The binder covers a surface of loops and neighbouring helices on a DUF1284 domain-containing protein from the DPANN group, where charged side chains lie among hydrophobic ones and exposed backbone.

Target sequence: MEEPIEIRAHHLACIPRFYRGGYDEDFAENMKKVCQYIRKNPNAKIKVIIAKLDVLCEECPHKYQNKCVQSEKIGKWVESQDKKVAKYLGIKLNSIHTARNIFNLSMEKINNTTIRSVCEDCIFLENCIKVGINNAFRKDINKN

Starting minibinder, 94 residues: QKKVLDILANADDDVDVQLQLNELVKSSSPEGLNVILRILSKTFSERILMQMARGLVMTYVKANGLDKGLTKDDIREIFRKKAKYENGELTIDL

Predicted structure:
């Protein structure tokens, strides 16, 4: 049996816009690996989660003891952004989708105005607006 | 000091700023790291500063072998325990 990959909702907005970089090298390498896996496996099952750490959080410098600990205020803000993205996409907590379906929905529904709202305090916000959807990601996720 | 200001002025984007600052901290002394953090404190809001600084400190710790014998959580805790934000200025006592 194939277990679904848990992705927190606001990361559905980030993944299609990833090109390079991050807070540090470990984060950047993990993000690259996750994005490459998804691109190569469009039929992989994605479980959308809220207010929980996912595979991208594993190498995040802000993770501590299974929590995002930059500050309690930031942690609550991030949880609210998970809820906001889930609402924008019209999906339910713990829903399971193929990678193709959920990331095509994300790329269709989440524009730069939405990114500014969801990623308001992200240090990489303006880069995500500037670079937009990664065409290689879009191409790969839509292959059979 | 001058390198930090050059990076802030000339980097291609926010990702490039973080990448270049991470490279700079790898060869910095503890005093150099604090000069970098002080300059960033004058440029960025507290929320942005903390995101940048955690990545910079993780990079510094690993580049200087200060992570040996520590779990990932222990390394992440270094910033939380050693960093001090007072009067708009971030410093770290490594």
């Amino acid at each position: 049996m194939e277990e679904p990959i848990e992705i927190r909702a606001h990361h559905l907005a980030c993944i299609p816009r990833f090109y390079r970089g991050g807070y540090d090298e470990d984060f950047a390498e993990n993000m690259k690996k996750v994005c490459q896996y998804i691109r190569k496996n469009p039929n992989a099952k994605i479980k959308v989660i809220i207010a929980k750490l996912d595979v991208l959080c594993e190498e995040c410098p802000h993770k501590y003891q299974n929590k995002c600990v930059q500050s309690e205020k930031i942690g609550k803000w991030v949880e609210s952004q998970d809820k906001k993205v889930a609402k924008y996409l019209g999906i339910k907590l713990n829903s399971i989708h193929t990678a193709r379906n959920i990331f095509n929905l994300s790329m269709e529904k989440i524009n730069n105005t939405t990114i500014r709202s969801v990623c308001e305090d992200c240090i990489f916000l303006e880069n995500c607006i500037k670079v937009g959807i990664n065409n290689a990601f879009r191409k790969d996720i839509n292959k059979n | 000091q001058k390198k930090v200001l050059d990076i802030l002025a000339n980097a291609d984007d926010d990702v490039d700023v973080q990448l270049q600052l991470n490279e700079l901290v790898k060869s910095s002394s503890p005093e150099g790291l604090n000069v970098i953090l002080r300059i960033l404190s004058k440029t960025f809001s507290e929320r942005i500063l903390m995101q940048m600084a955690r990545g910079l400190v993780m990079t510094y710790v690993k580049a200087n072998g200060l992570d040996k014998g520590l779990t990932k959580d222990d390394i992440r805790e270094i910033f939380r325990k050693k960093a001090k934000y007072e009067n708009g200025e971030l410093t770290i006592d490594l």

All structures and effects on binding here are computed predictions, not measurements. Each design mutates the parent, the best binder so far, which stays in place unless a replacement is stated.

## Design 1: Q18→R

Binder Q18, in helix 2, rests against target Y23 and F124 and hydrogen-bonds to the Y23 backbone. The predicted affinity of Q18→R comes out far behind the parent's. No reliable complex emerges; a long, charged side chain probably suits this aromatic patch poorly.

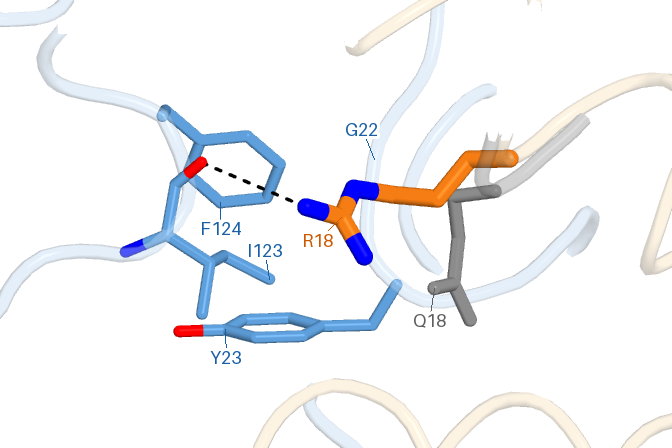
Q18→R near target Y23 and F124, with the old side chain gray, the new one orange and target residues blue. These views use one predicted model apiece and draw its polar contacts as dashes; the text goes by what most predictions agree on, which may be fewer bonds.

## Design 2: D14→L, L19→Y, G55→R

In helix 2, binder D14 contacts target F124, and L19 grazes target R20 and G21; G55, in helix 4, skims target Y23, D24 and P61. With D14→L, L19→Y and G55→R, modelled binding is much weaker. The binder finds no convincing placement, possibly through crowding, though no single mutation can be blamed.

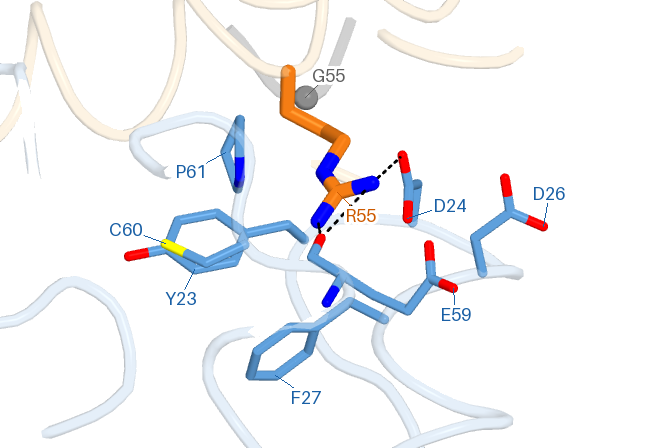
G55→R near target Y23, D24 and P61.

## Design 3: V15→N

Binder V15, in helix 2, nestles against target R20, F124 and N127. Benchmarked against the parent, V15→N ranks lower for predicted binding. Asparagine keeps F124 and N127, but both it and binder D13 lose target R20, suggesting that a nonpolar residue seats this region better.

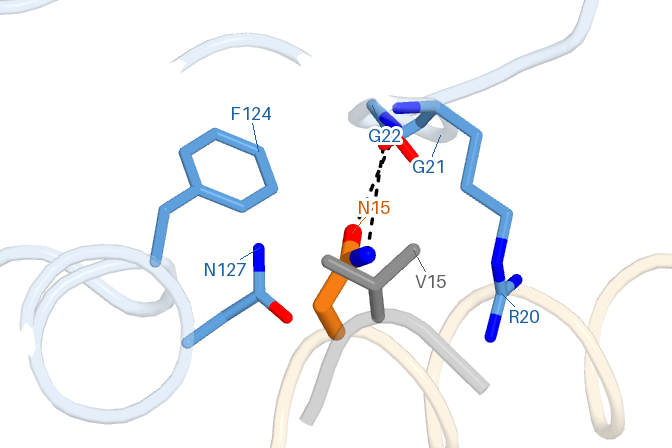
V15→N near target R20, F124 and N127.

## Design 4: L19→P, R47→P, D73→F

Binder L19 sits at the interface's edge, R47 (helix 4) contacts target I74 and pairs with target D121, and D73 (helix 5) meets target Y64. Together, L19→P, R47→P and D73→F sharply reduce predicted binding. No dependable complex forms, plausibly because the prolines disrupt their helices.

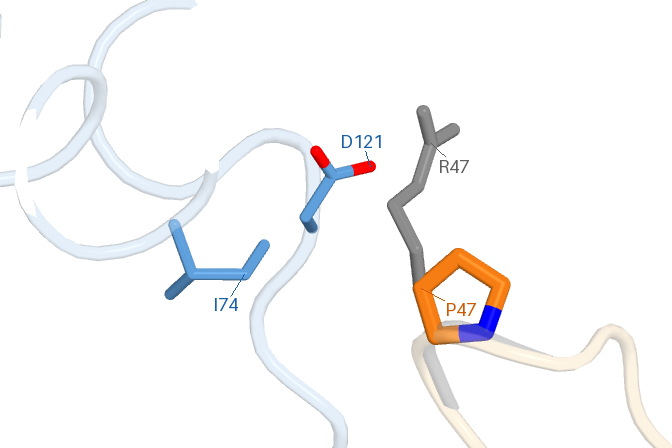
R47→P, overlaid on the parent's pose, near target I74 and D121.

## Design 5: E77→A

Binder E77, in helix 5, lies against target Y64. Carrying E77→A, the binder is expected to bind about as before. Alanine still reaches Y64, so the carboxylate seems dispensable, but the mutation is not kept.

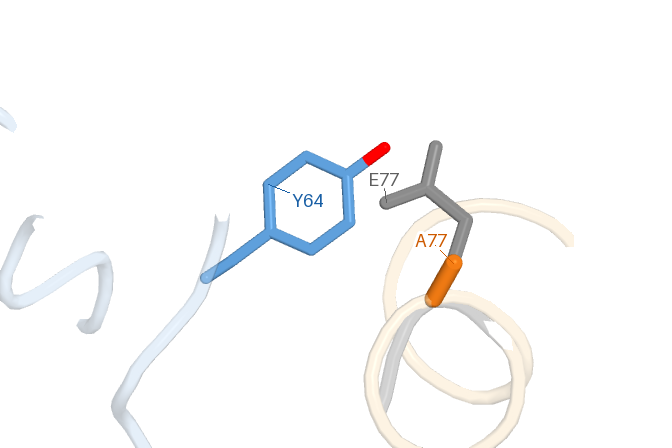
E77→A beside target Y64.

## Design 6: D13→R, Q18→S, K62→F

Binder D13, in a loop, and K62, in helix 4, form salt bridges with target R20 and D26 respectively, while binder Q18 occupies the aromatic patch. When modelled, D13→R, Q18→S and K62→F appear to impair binding severely. The binder's placement is uncertain; lost charge pairing and reduced packing could both contribute.

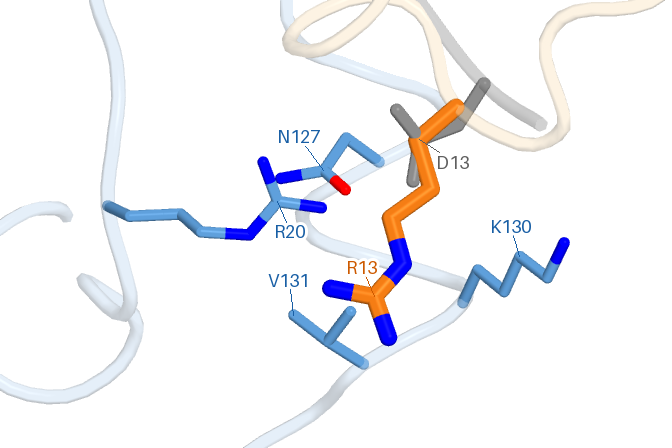
D13→R near target R20, N127 and K130.

## Design 7: I48→F

Binder I48, in helix 4, leans on target I123. The computed affinity of I48→F comes out roughly even with the parent's, and isoleucine stays. Phenylalanine keeps I123 and adds target D121, suggesting room for bulk but little reward.

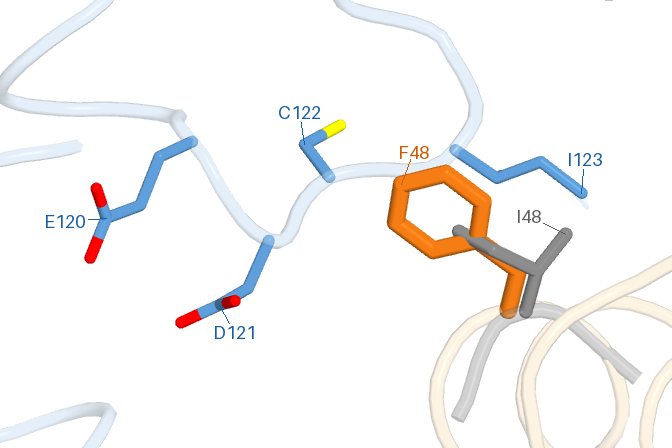
I48→F near target D121 and I123.

## Design 8: R54→M

Binder R54, in helix 4, lies along target P61 and H62, hydrogen-bonding to H62 and the target's V69 backbone. The R54→M variant is predicted to bind less strongly. Methionine retains only P61, and its inability to donate hydrogen bonds probably matters.

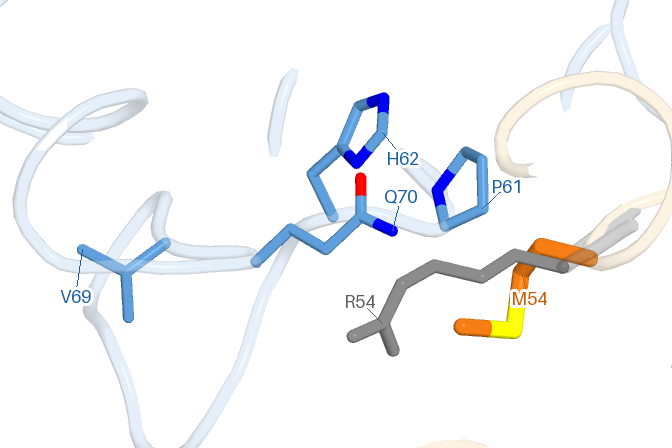
R54→M near target P61, H62 and V69.

## Design 9: M58→K

Binder M58, in helix 4, rests on target D24. Against the parent, M58→K ranks higher for predicted binding and is carried forward. Lysine forms salt bridges with target D24 and D26 and hydrogen-bonds to the target's E59 backbone. It likely succeeds by keeping a long chain for packing while bringing positive charge to an acidic cluster.

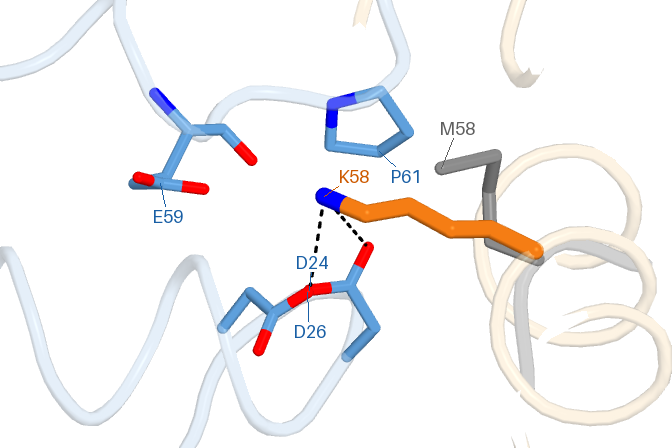
M58→K near target D24, D26 and E59.

## Design 10: D13→M, Q18→M, K58→F

Binder D13 pairs with target R20, Q18 meets the aromatic patch, and K58 engages the acidic cluster. Combining D13→M, Q18→M and K58→F greatly reduces computed binding. M13 shifts to target K130 and V131, M18 adds target I123 but loses the backbone hydrogen bond, and F58 merely contacts target D26. The missing salt bridges are a plausible cause, though not an isolated one.

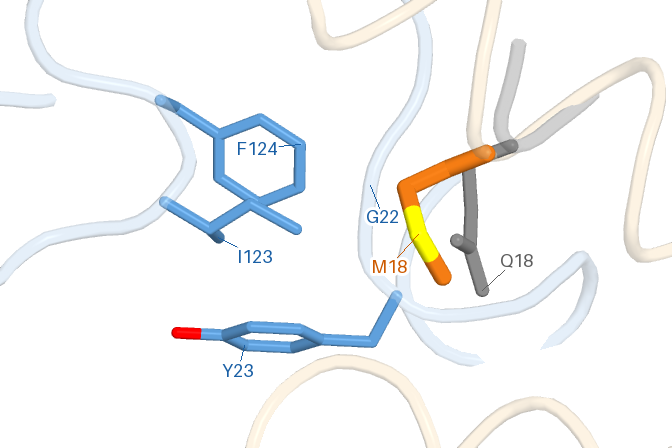
Q18→M near target Y23, I123 and F124.

## Design 11: D14→K

In this parent, binder D14 only brushes target I123, F124 and E126. With D14→K, the binder is expected to bind far less readily. Lysine gains contact with I123 and a salt bridge and backbone hydrogen bond to E126, which do not explain the decline. Losses elsewhere might, including binder Q18's contact with target F124.

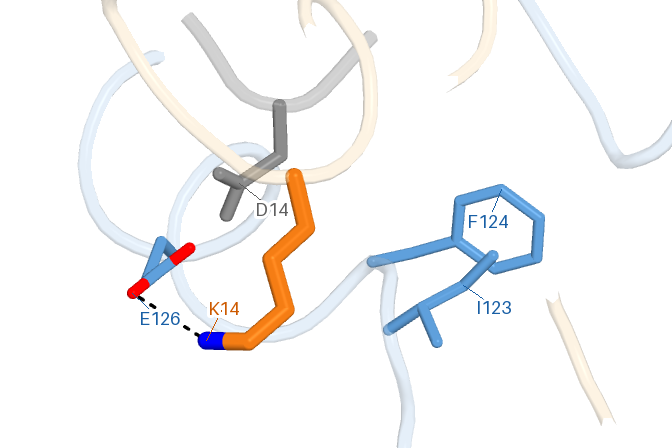
D14→K near target I123, F124 and E126.

## Design 12: D16→E, N22→D, R54→Y

In helix 2, binder D16 grazes target R20 and N22 hydrogen-bonds to the target's Y23 backbone; binder R54 engages target P61, H62 and V69. Modelling D16→E, N22→D and R54→Y indicates heavily impaired binding. No trustworthy arrangement results, perhaps because hydrogen-bond donors are lost and an acid approaches an already acidic surface.

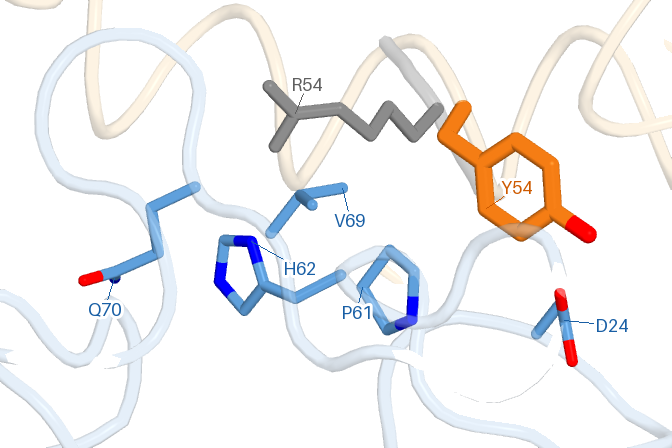
R54→Y near target P61, H62 and V69.

## Design 13: K2→S, Q18→M, E77→A

Binder K2, in helix 1, has no lasting target contact, whereas Q18 meets target Y23 and F124, and E77 meets target Y64. With K2→S, Q18→M and E77→A, predicted affinity comes out ahead, and this design becomes the parent.

S2 remains uninvolved and A77 keeps Y64. M18 trades its hydrogen bond for wider packing across target Y23, I123 and F124. Flexible, nonpolar methionine plausibly suits this patch, and E77→A alone is about neutral in design 5, but the credit cannot be assigned with certainty.

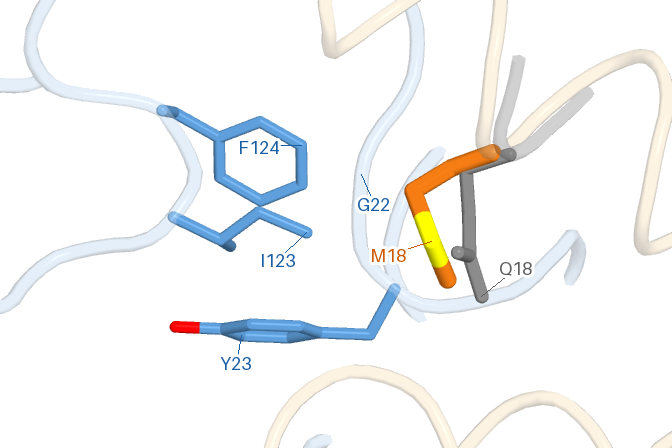
Q18→M beside target G22, Y23, I123 and F124.

## Design 14: Q51→F

Binder Q51, in helix 4, contacts target Q70 and I123 and hydrogen-bonds to the target backbone at D121 and I123. The Q51→F variant binds less strongly in the prediction. The ring meets target Y23, P61 and H62, which apparently cannot make up for the lost hydrogen bonds.

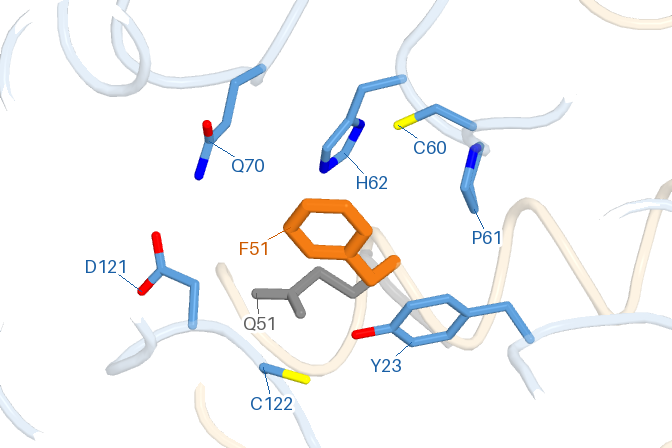
Q51→F near target Y23, P61, H62 and D121.

## Design 15: D13→F, I48→L, Q51→R

Binder D13 pairs with target R20, while I48 and Q51 converge on target I123. The variant with D13→F, I48→L and Q51→R ranks far lower for predicted binding. F13 loses R20, L48 keeps I123, and R51 gains a salt bridge to target D121 but drops the I123 backbone bond. Either lost polar contact could contribute.

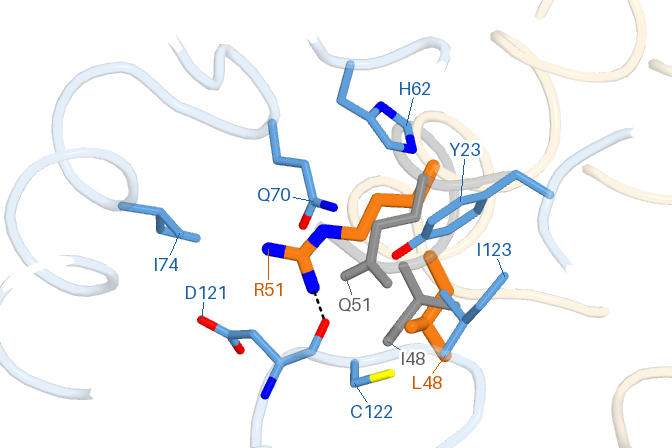
Q51→R and I48→L near target H62, D121 and I123.

## Design 16: R76→E

Binder R76, in helix 5, hydrogen-bonds to the backbone of target E58, C60 and K63, despite K63's nearby positive charge. R76→E reduces modelled binding. Glutamate instead contacts target Y64 and V69; donating to backbone carbonyls seems worth more than relieving charge repulsion.

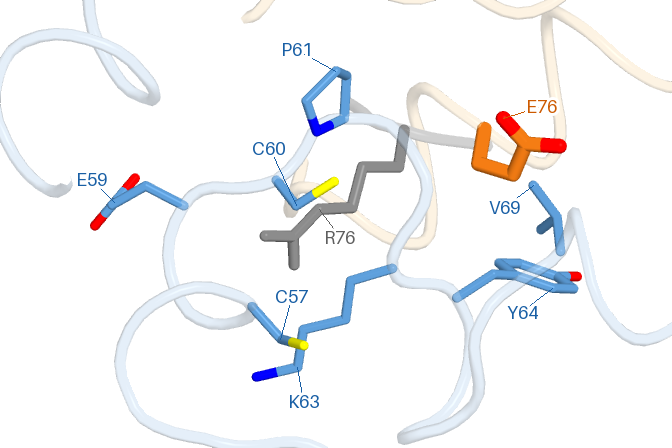
R76→E near target C60, K63, Y64 and V69.

## Design 17: I48→V, Q51→N, K62→I

Binder I48 and Q51 both hold target I123, and binder K62 pairs with target D26. Bearing I48→V, Q51→N and K62→I, the binder is expected to bind much less readily. V48 contacts target D121 and I123, N51 hydrogen-bonds to target H62, Q70 and the D121 backbone but misses I123, and I62 disengages. Asparagine's shorter reach and the lost salt bridge may share responsibility.

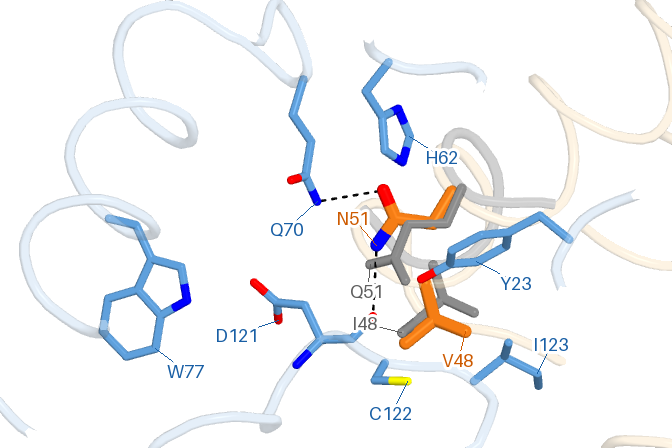
Q51→N and I48→V near target H62, Q70, D121 and I123.

## What the predictions favor

The best binder is design 13, which carries K2→S, Q18→M, M58→K and E77→A. Its interface is confidently modelled, and its predicted binding far exceeds that of the starting design.

Final sequence: QSKVLDILANADDDVDVMLQLNELVKSSSPEGLNVILRILSKTFSERILMQMARGLVKTYVKANGLDKGLTKDDIRAIFRKKAKYENGELTIDL

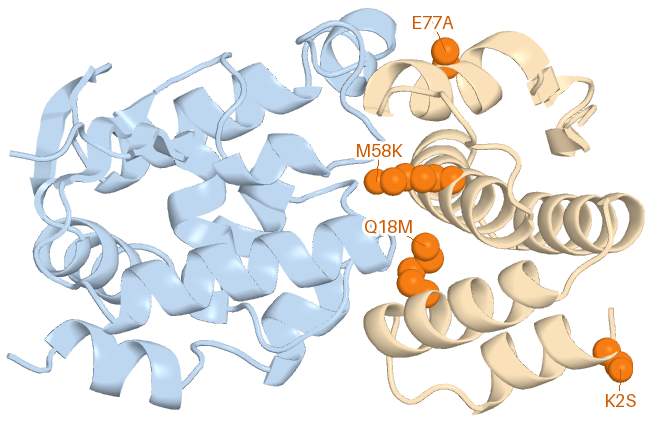
The final complex, with the target pale blue, the binder pale orange and the mutated side chains as orange spheres.

On binder helix 2, the predictions favor nonpolar V15 and M18 around target F124, with N22 hydrogen-bonding to the target's Y23 backbone. On helix 4, they favor lysine at 58 facing target D24 and D26, the only gain traced to a single mutation. Binder Q51, R54 and R76 appear to need long hydrogen-bond donors, suited to the exposed backbone nearby. The salt bridges of binder D13 and K62 look worth keeping, although these residues are only changed alongside others. Positions 48 and 77 are more forgiving, accepting phenylalanine and alanine respectively.

The predictions argue against lysine at binder position 14, asparagine at 15, arginine at 18, nonpolar replacements at 51 or 54, an acid at 76 and, probably, prolines within helices. A new salt bridge alone is no assurance of better predicted binding: added charge seems to help where it complements the target and leaves neighbouring contacts intact.